The target is a DUF4156 domain-containing protein from Metallibacterium scheffleri, possibly just one domain of it: MPTASELRVKVADTLMVSGCKFLGTVTGQGFFVQNAENAARGKAADMGANRIVWLTIQDGETPNASGNAYLCQE

The starting binder is a nanobody: QVQLVESGGGLVQAGGSLRLSCAASGSSVSDHPVGWYRQAPGKQRELVAAIYADGTLYYADSVKGRFTISRDNAKNTVYLQMNSLKPGDTAVYYCNLIEDGPFSSDYYWGQGTQVTVSS

Backbone model:
Amino acid sequence: MPTASELRVKVADTLMVSGCKFLGTVTGQGFFVQNAENAARGKAADMGANRIVWLTIQDGETPNASGNAYLCQE
Amino acid sequence: QVQLVESGGGLVQAGGSLRLSCAASGSSVSDHPVGWYRQAPGKQRELVAAIYADGTLYYADSVKGRFTISRDNAKNTVYLQMNSLKPGDTAVYYCNLIEDGPFSSDYYWGQGTQVTVSS
Repeated sequence: MPTASELRVKVADTLMVSGCKFLGTVTGQGFFVQNAENAARGKAADMGANRIVWLTIQDGETPNASGNAYLCQE
Repeated sequence: QVQLVESGGGLVQAGGSLRLSCAASGSSVSDHPVGWYRQAPGKQRELVAAIYADGTLYYADSVKGRFTISRDNAKNTVYLQMNSLKPGDTAVYYCNLIEDGPFSSDYYWGQGTQVTVSS
């Protein structure tokens, strides 16, 4: 289950983050692809992000997710 | 630098029990998710059990109630207790550790240990 801080980072596309502050790229991994996505969202939250734009999401034996973290004005 | 060594496999009759061990070095089993996978000939590797750093457990439906994952942090070792073994449990069992970092993560695999369950 995702944590509260992971849930604060909403998934967005590139247009939704136009004008937001880019904070960096994060990668997460886990036994299931949802774990990998939540891990990446957690790292983004630790950077102060409230949005993530996915670059890659790979399922399989070694699930992983990579995305760009942004801080957008609410 | 992370190394995982599985042991405890062997030949056992159906209904029997085995305990697998995964001894880790170069990383801590208390800080990282550790899983047991199995792969039978001609089949895809499947996750059968996992223990997360916070102690959360996962079991595949095919092994629930028969397999128990545990860890001993002082020995840096994860165990898989396998009870009520069936011929369908025959496979090479692999230990896997996910070492997560702030910028990247890696998967580490052991060499595997053979479990053969005869009818």

Residues are numbered sequentially along each chain, without an antibody scheme. The site on the target comprises a strand from Gly24 to Gln29, a loop from Gly30 to Phe32, helical residues including Asn35, Lys43 and Met47, and another loop from Glu61 to Pro63. The nanobody starts with residues from its framework and all three binding loops, CDR1 to CDR3, gathered around the target's Phe31.

Every structure and binding change here is a computer prediction, with nothing measured. Each design is made from the current lead, the best so far, and compared with it. All substitutions are in the binder.

What happens with Pro102 to Leu, in CDR3? The design scores below the starting nanobody. Proline has no lasting contact with the target, yet with leucine the model cannot place the binder reliably. Proline restricts the backbone, so it may help shape the loop.

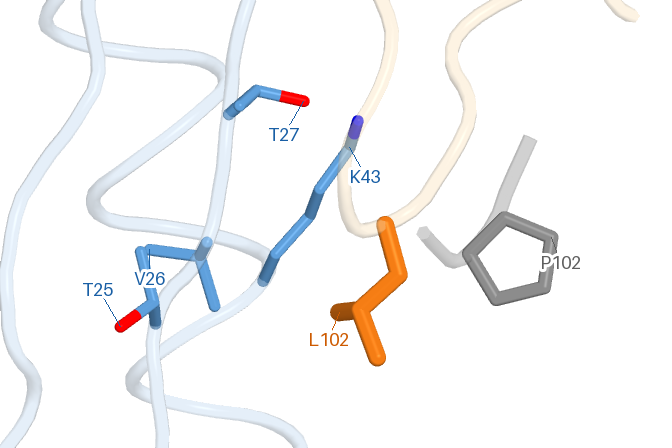
Pro102 to Leu near the target's Thr25, Val26, Thr27 and Lys43, with the old side chain gray, the new one orange and target residues blue. In every panel, a dashed line is a polar contact in that particular model; the text counts only contacts that most of the models share.

How does Asp100 to Thr, also in CDR3, fare? It ranks lower. Aspartate forms a salt bridge, a pairing of opposite charges, with the target's Lys43. Neutral threonine cannot supply that charge, which may be why no dependable binding position emerges.

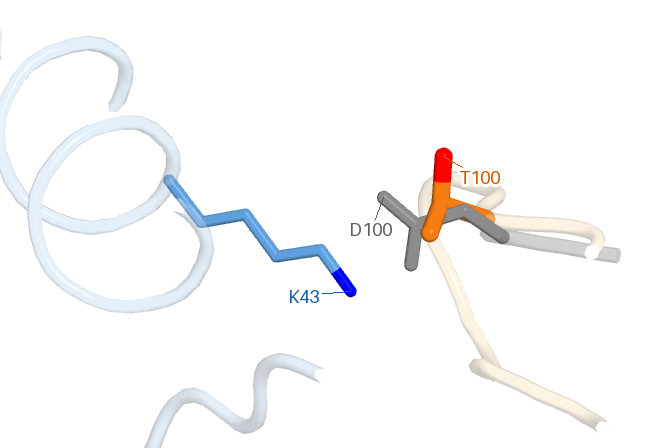
Asp100 to Thr beside the target's Lys43.

What about Ile98 to Phe, near the base of CDR3? This design comes out behind in the prediction. Isoleucine rests against the target's Gln29, Gly30 and Phe31, whereas the phenylalanine version has no clear placement. Both are hydrophobic, so the larger, flat ring may simply fit poorly.

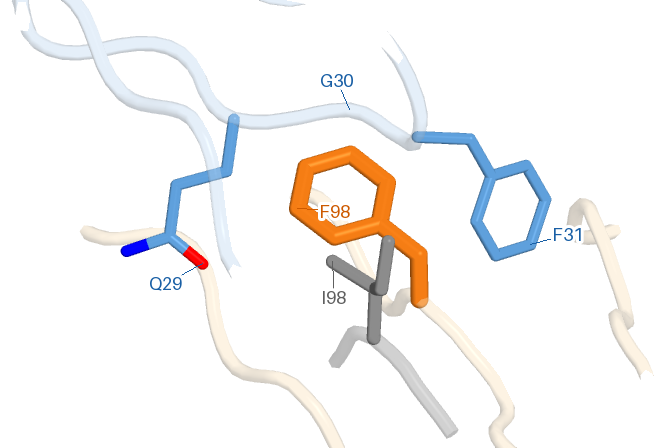
Ile98 to Phe with the target's Gln29, Gly30 and Phe31.

What follows from Ile98 to Asn, Asp100 to Gln, Pro102 to Glu and Tyr107 to Leu together? By the model, the design is less likely to bind, and its position is uncertain. It gives up the isoleucine's packing, the salt bridge and a tyrosine that contacts the target's Gln29, Gly30, Thr62 and Pro63. Any of these CDR3 changes could be responsible.

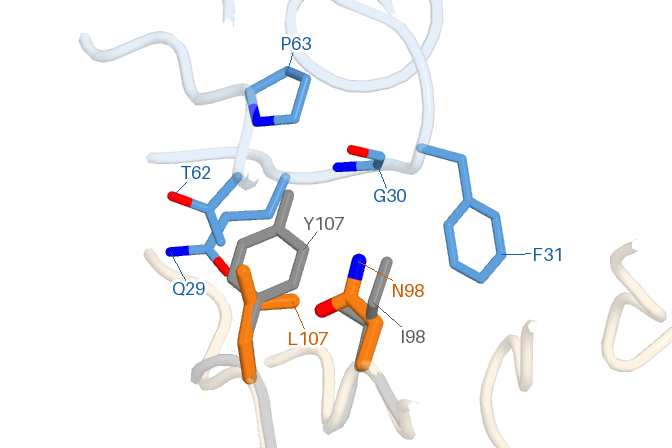
Tyr107 to Leu and Ile98 to Asn, overlaid on the earlier pose, with the target's Gln29 to Phe31, Thr62 and Pro63.

What does Tyr107 to Arg do alone? It scores far above the starting nanobody and becomes the current lead. Like tyrosine, arginine lies against the target's Gln29 and Thr62 and hydrogen-bonds to the backbone of Gly30 and Pro63, but it adds a hydrogen bond to Gln29. Its long, flexible chain ends in several hydrogen-bond donors, which seems to suit this polar spot. Elsewhere in CDR3, Phe103 and Ser105 gain backbone hydrogen bonds with the target's Thr27, and Phe103 meets the target's Met47.

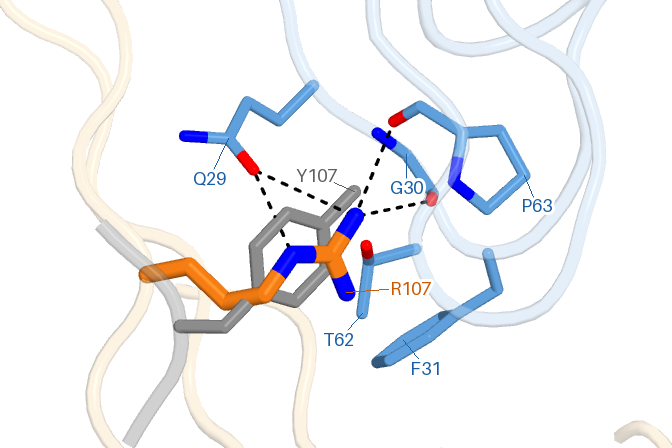
Tyr107 to Arg among the target's Gln29, Gly30, Thr62 and Pro63.

How do Phe103 to Met, Ser104 to Leu and Asp106 to Phe fare in CDR3? The design ranks far lower, with no trustworthy complex. In the current lead, Phe103 engages the target's Thr27 and Met47, while Ser104 and Asp106 only graze the surface. This comparison cannot separate the three substitutions.

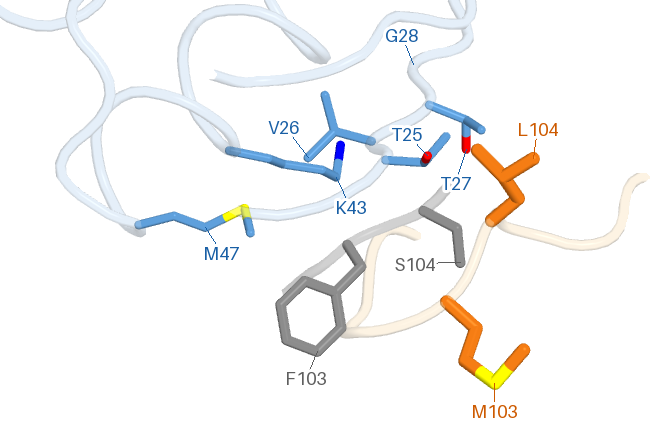
Phe103 to Met and Ser104 to Leu, overlaid on the earlier pose, near the target's Thr25 to Gly28, Lys43 and Met47.

What comes of Tyr58 to Ile in CDR2, with Ser104 to His and Arg107 to Asp? A much weaker binder is expected, and the model finds no convincing placement. Tyr58 had lain against the target's Phe32. Aspartate is short and cannot donate arginine's hydrogen bonds to the target's backbone, making it a plausible cause, though not an isolated one.

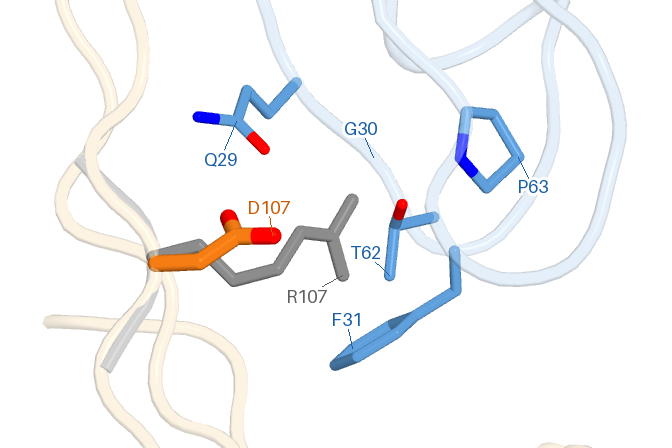
Arg107 to Asp, overlaid on the earlier pose, with the target's Gln29, Gly30, Thr62 and Pro63.

What is the effect of Gly35 to Tyr, at the end of CDR1? The design falls far behind in the prediction. Glycine just brushes the target's Phe31, and with tyrosine the binding position is unresolved. The absence of a side chain probably leaves room for the target's ring.

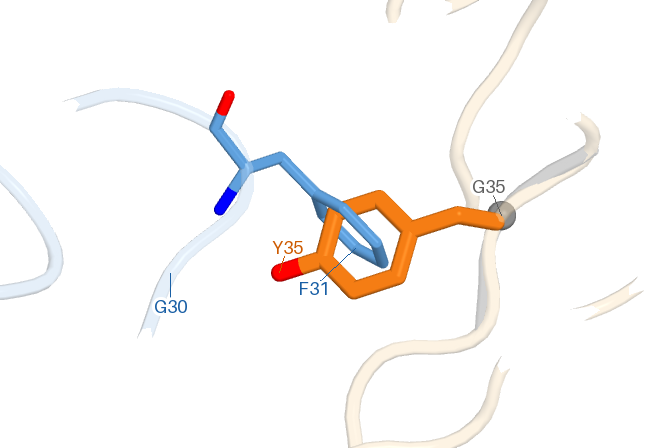
Gly35 to Tyr, overlaid on the earlier pose, beside the target's Gly30 and Phe31.

What if Ser28 to Thr, in CDR1, accompanies Phe103 to Met and Ser104 to Leu? This design ranks higher, and all three substitutions pass into the current lead. Flexible Met103 keeps the backbone bond with the target's Thr27 and the contact with Met47, and also reaches Gly24. Leu104 covers Thr27, which serine hardly reached, and its backbone hydrogen-bonds to the target's Lys43.

Binder position 28 stays clear of the target with either residue. The same CDR3 pair scored poorly alongside Asp106 to Phe, which casts suspicion on Phe106, although Thr28 also distinguishes the two designs.

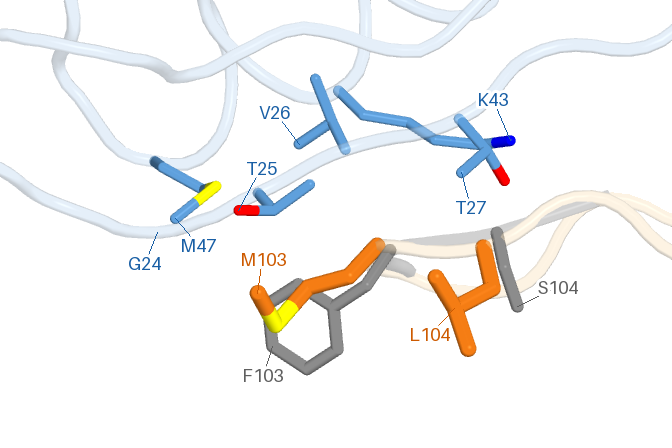
Phe103 to Met and Ser104 to Leu with the target's Gly24 to Thr27, Lys43 and Met47.

How does Pro33 to Asn, in CDR1, turn out? It scores far below the current lead. Proline sits against the target's Phe31, and the asparagine version cannot be placed with confidence. Losing a rigid, nonpolar ring may unsettle this version of the loop.

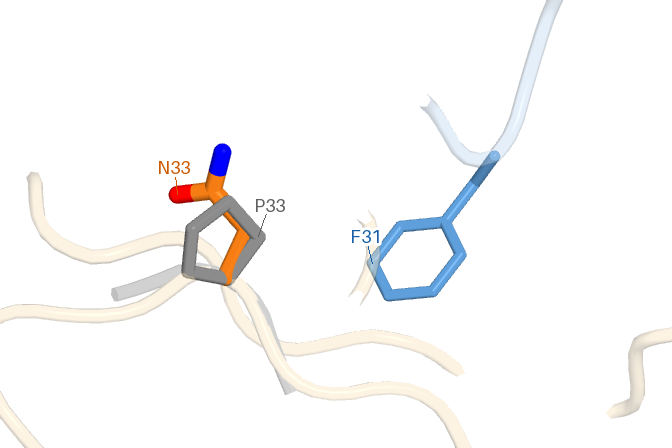
Pro33 to Asn, overlaid on the earlier pose, beside the target's Phe31.

And Pro33 to Asn with Asp31 to Gly and His32 to Lys in CDR1, plus Ala53 to Ser in CDR2? The design comes out ahead in the prediction and takes over as the current lead, with all four substitutions. Asn33 now rests on the target's Phe31 as proline did, and the binder's Tyr52 gains packing against the target's Asn35.

The other three positions make no sustained contact before or after, so contacts do not explain the reversal. They may reshape the loops to accommodate asparagine: a substitution's effect can depend on its neighbours.

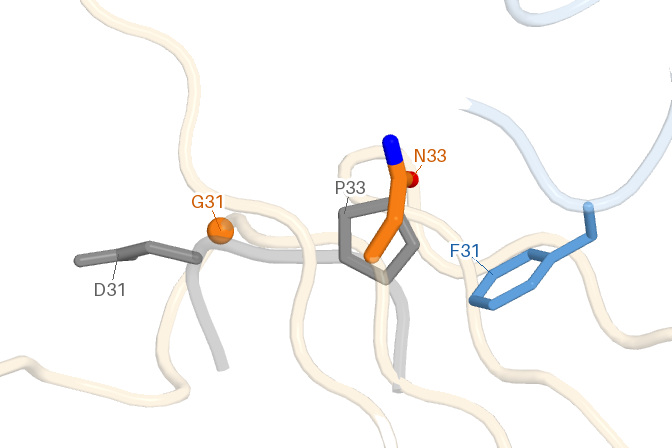
Pro33 to Asn and Asp31 to Gly, with the target's Phe31.

Where do Asn33 to Ser, Ala50 to Gly, Gly101 to Ser and Leu104 to Phe leave the design? It ranks about level, and the current lead stays. Ser33 still meets the target's Phe31, but Gly50 in CDR2 scarcely does, and the binder's Tyr37 and Ile98 lose that contact. Ser101, like glycine, only skims the target's Lys43. Phe104 keeps the packing on Thr27 but loses the backbone bond to Lys43.

At the target's Glu61, a salt bridge from the binder's Arg45 disappears while the binder's Gln44 makes contact. These mostly lost contacts do not explain the even result.

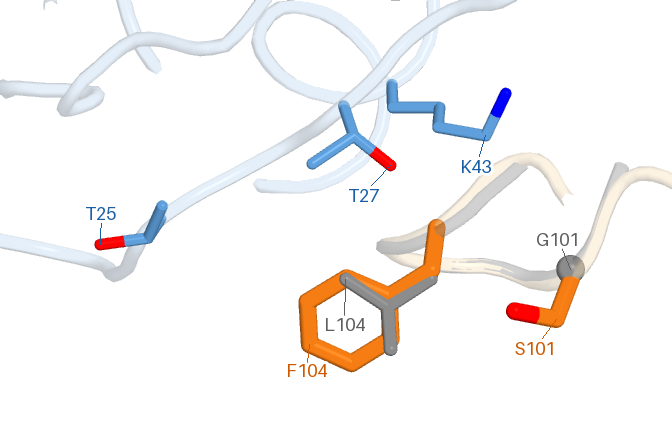
Leu104 to Phe and Gly101 to Ser near the target's Thr25, Thr27 and Lys43.

What do Tyr52 to Trp, Asp100 to Ser and Arg107 to Gln bring? The model rates this design much less likely to bind. Trp52 adds contact with the target's Phe32 but loses tyrosine's hydrogen bond to Asn35. Ser100 offers the target's Lys43 a hydrogen bond in place of a salt bridge. Gln107 still contacts the target's Gln29 and Thr62 but loses the bonds to the Gly30 and Pro63 backbone, and the binder's Ser105 lets go of the Gln29 backbone. Extra aromatic contact apparently cannot offset these polar losses.

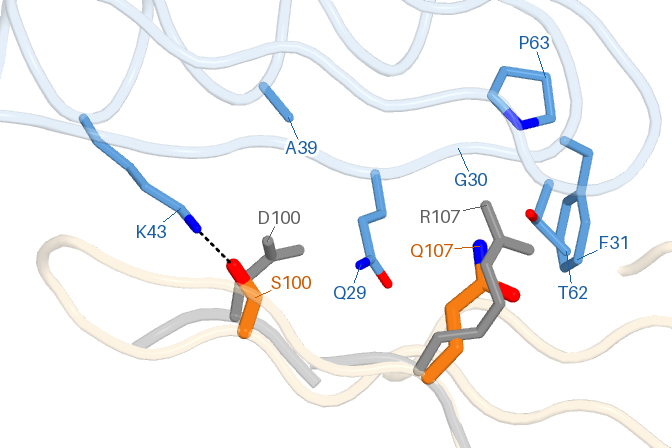
Arg107 to Gln and Asp100 to Ser, with target residues including Gln29, Gly30, Lys43, Thr62 and Pro63.

How do Tyr52 to His, Gly101 to Ala and Ser105 to Ala compare? The design ranks far lower and has no reliable placement. In the current lead, Tyr52 contacts the target's Phe31 and Asn35, and Ser105 hydrogen-bonds to the target's Lys43 and the backbone of Thr27 and Gln29. Both hydroxyl groups are removed, a likely cost, though Ala101 may contribute too.

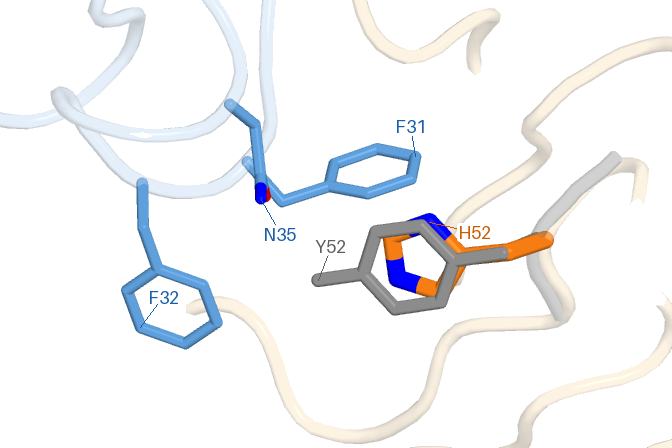
Tyr52 to His, overlaid on the earlier pose, with the target's Phe31, Phe32 and Asn35.

What results from Tyr58 to Asn, Asp100 to Glu, Pro102 to Leu and Leu104 to Phe? This is expected to be a far weaker binder. It shifts on the target, with Asn58 no longer reaching the target's Phe32 and Phe104 leaving Thr27. Leu102, like proline, merely grazes the target's Lys43, and Glu100 makes no salt bridge despite keeping the charge. Contacts with the target's Asn35, Met47 and Glu61 are also lost. The shift makes individual blame hard to assign.

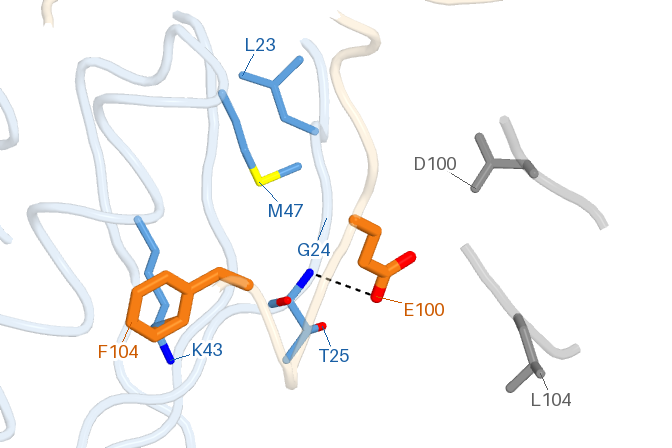
Asp100 to Glu and Leu104 to Phe, with the old binder overlaid on the new pose, near the target's Leu23 to Thr25, Lys43 and Met47.

What about Asn33 to Ser, Met103 to Phe, Asp106 to Ile and Arg107 to Tyr? The prediction puts it far behind, without a credible complex. Returning to tyrosine undoes the substitution that brought a hydrogen bond to the target's Gln29. Asp106, only lightly in contact with that residue, again turns hydrophobic. Either could matter, as could the other two changes.

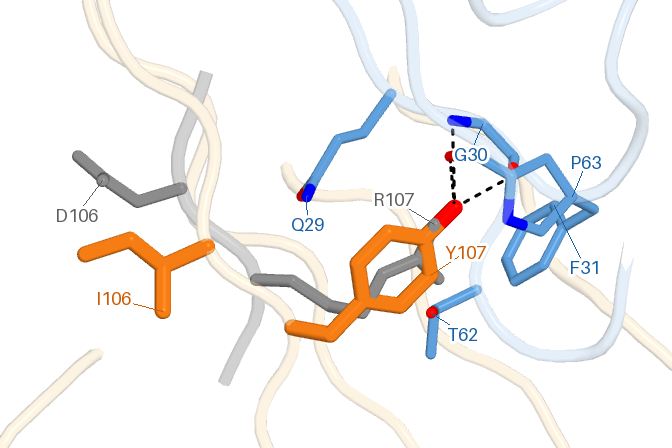
Arg107 to Tyr and Asp106 to Ile near the target's Gln29, Gly30, Thr62 and Pro63.

What does Gly101 to Glu do in CDR3? It scores far below the current lead. Glu101 gains a backbone hydrogen bond to the target's Lys43 but no salt bridge, and the binder's Ser105 gains one to the target's Gln29. Meanwhile, the binder's Asp100 stops packing against Lys43, and Met103 loses the target's Gly24 and Thr27. Serine was tolerated here in combination, so glutamate's size or charge may be what disturbs the loop.

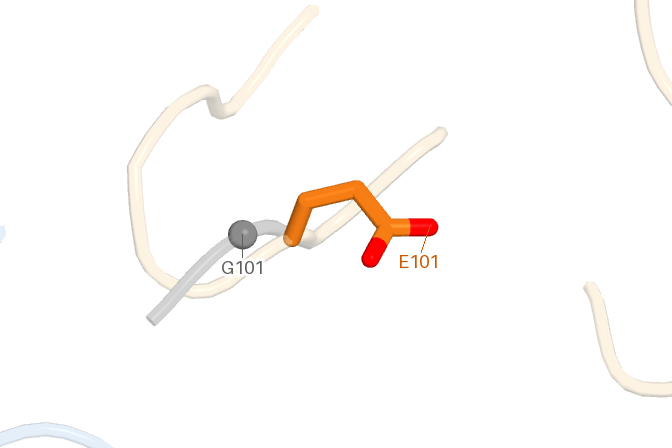
Gly101 to Glu, with no target residue near enough to be drawn.

The best design overall is the one that introduces Asp31 to Gly, His32 to Lys, Pro33 to Asn and Ala53 to Ser, on top of Ser28 to Thr, Phe103 to Met, Ser104 to Leu and Tyr107 to Arg. It ranks far above the starting nanobody, with a confidently predicted interface.

Its sequence is: QVQLVESGGGLVQAGGSLRLSCAASGSTVSGKNVGWYRQAPGKQRELVAAIYSDGTLYYADSVKGRFTISRDNAKNTVYLQMNSLKPGDTAVYYCNLIEDGPMLSDRYWGQGTQVTVSS

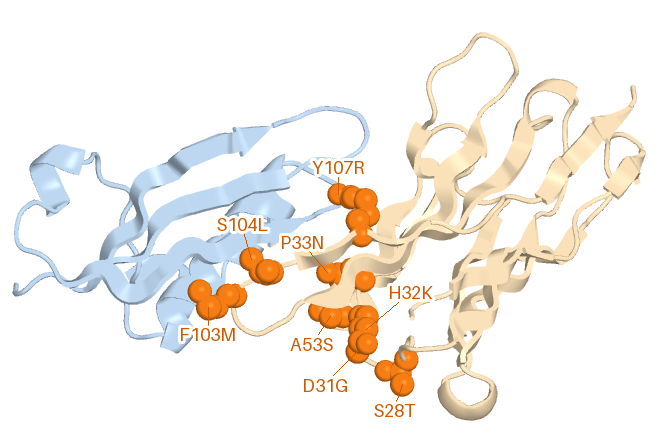
The whole final complex, with the target pale blue, the binder pale orange and side chains that differ from the start as orange spheres.

The predictions favor a binder that surrounds the target's Phe31 with Asn33, Tyr37, Leu47, Ala50, Tyr52 and Ile98, while Tyr58 covers the target's Phe32. In CDR3, they favor arginine at 107 to bond with the target's Gln29 and nearby backbone, aspartate at 100 to pair with Lys43, and serine at 105 to bond along the strand. Methionine at 103 and leucine at 104, favored as a pair, lay nonpolar chains over the target's Gly24, Thr27 and Met47.

They argue against aromatic rings at binder positions 35 and 98, threonine at 100, glutamate at 101, leucine at 102 and, less certainly, hydrophobic residues at 106. Asparagine at 33 is favored only with its accompanying loop substitutions.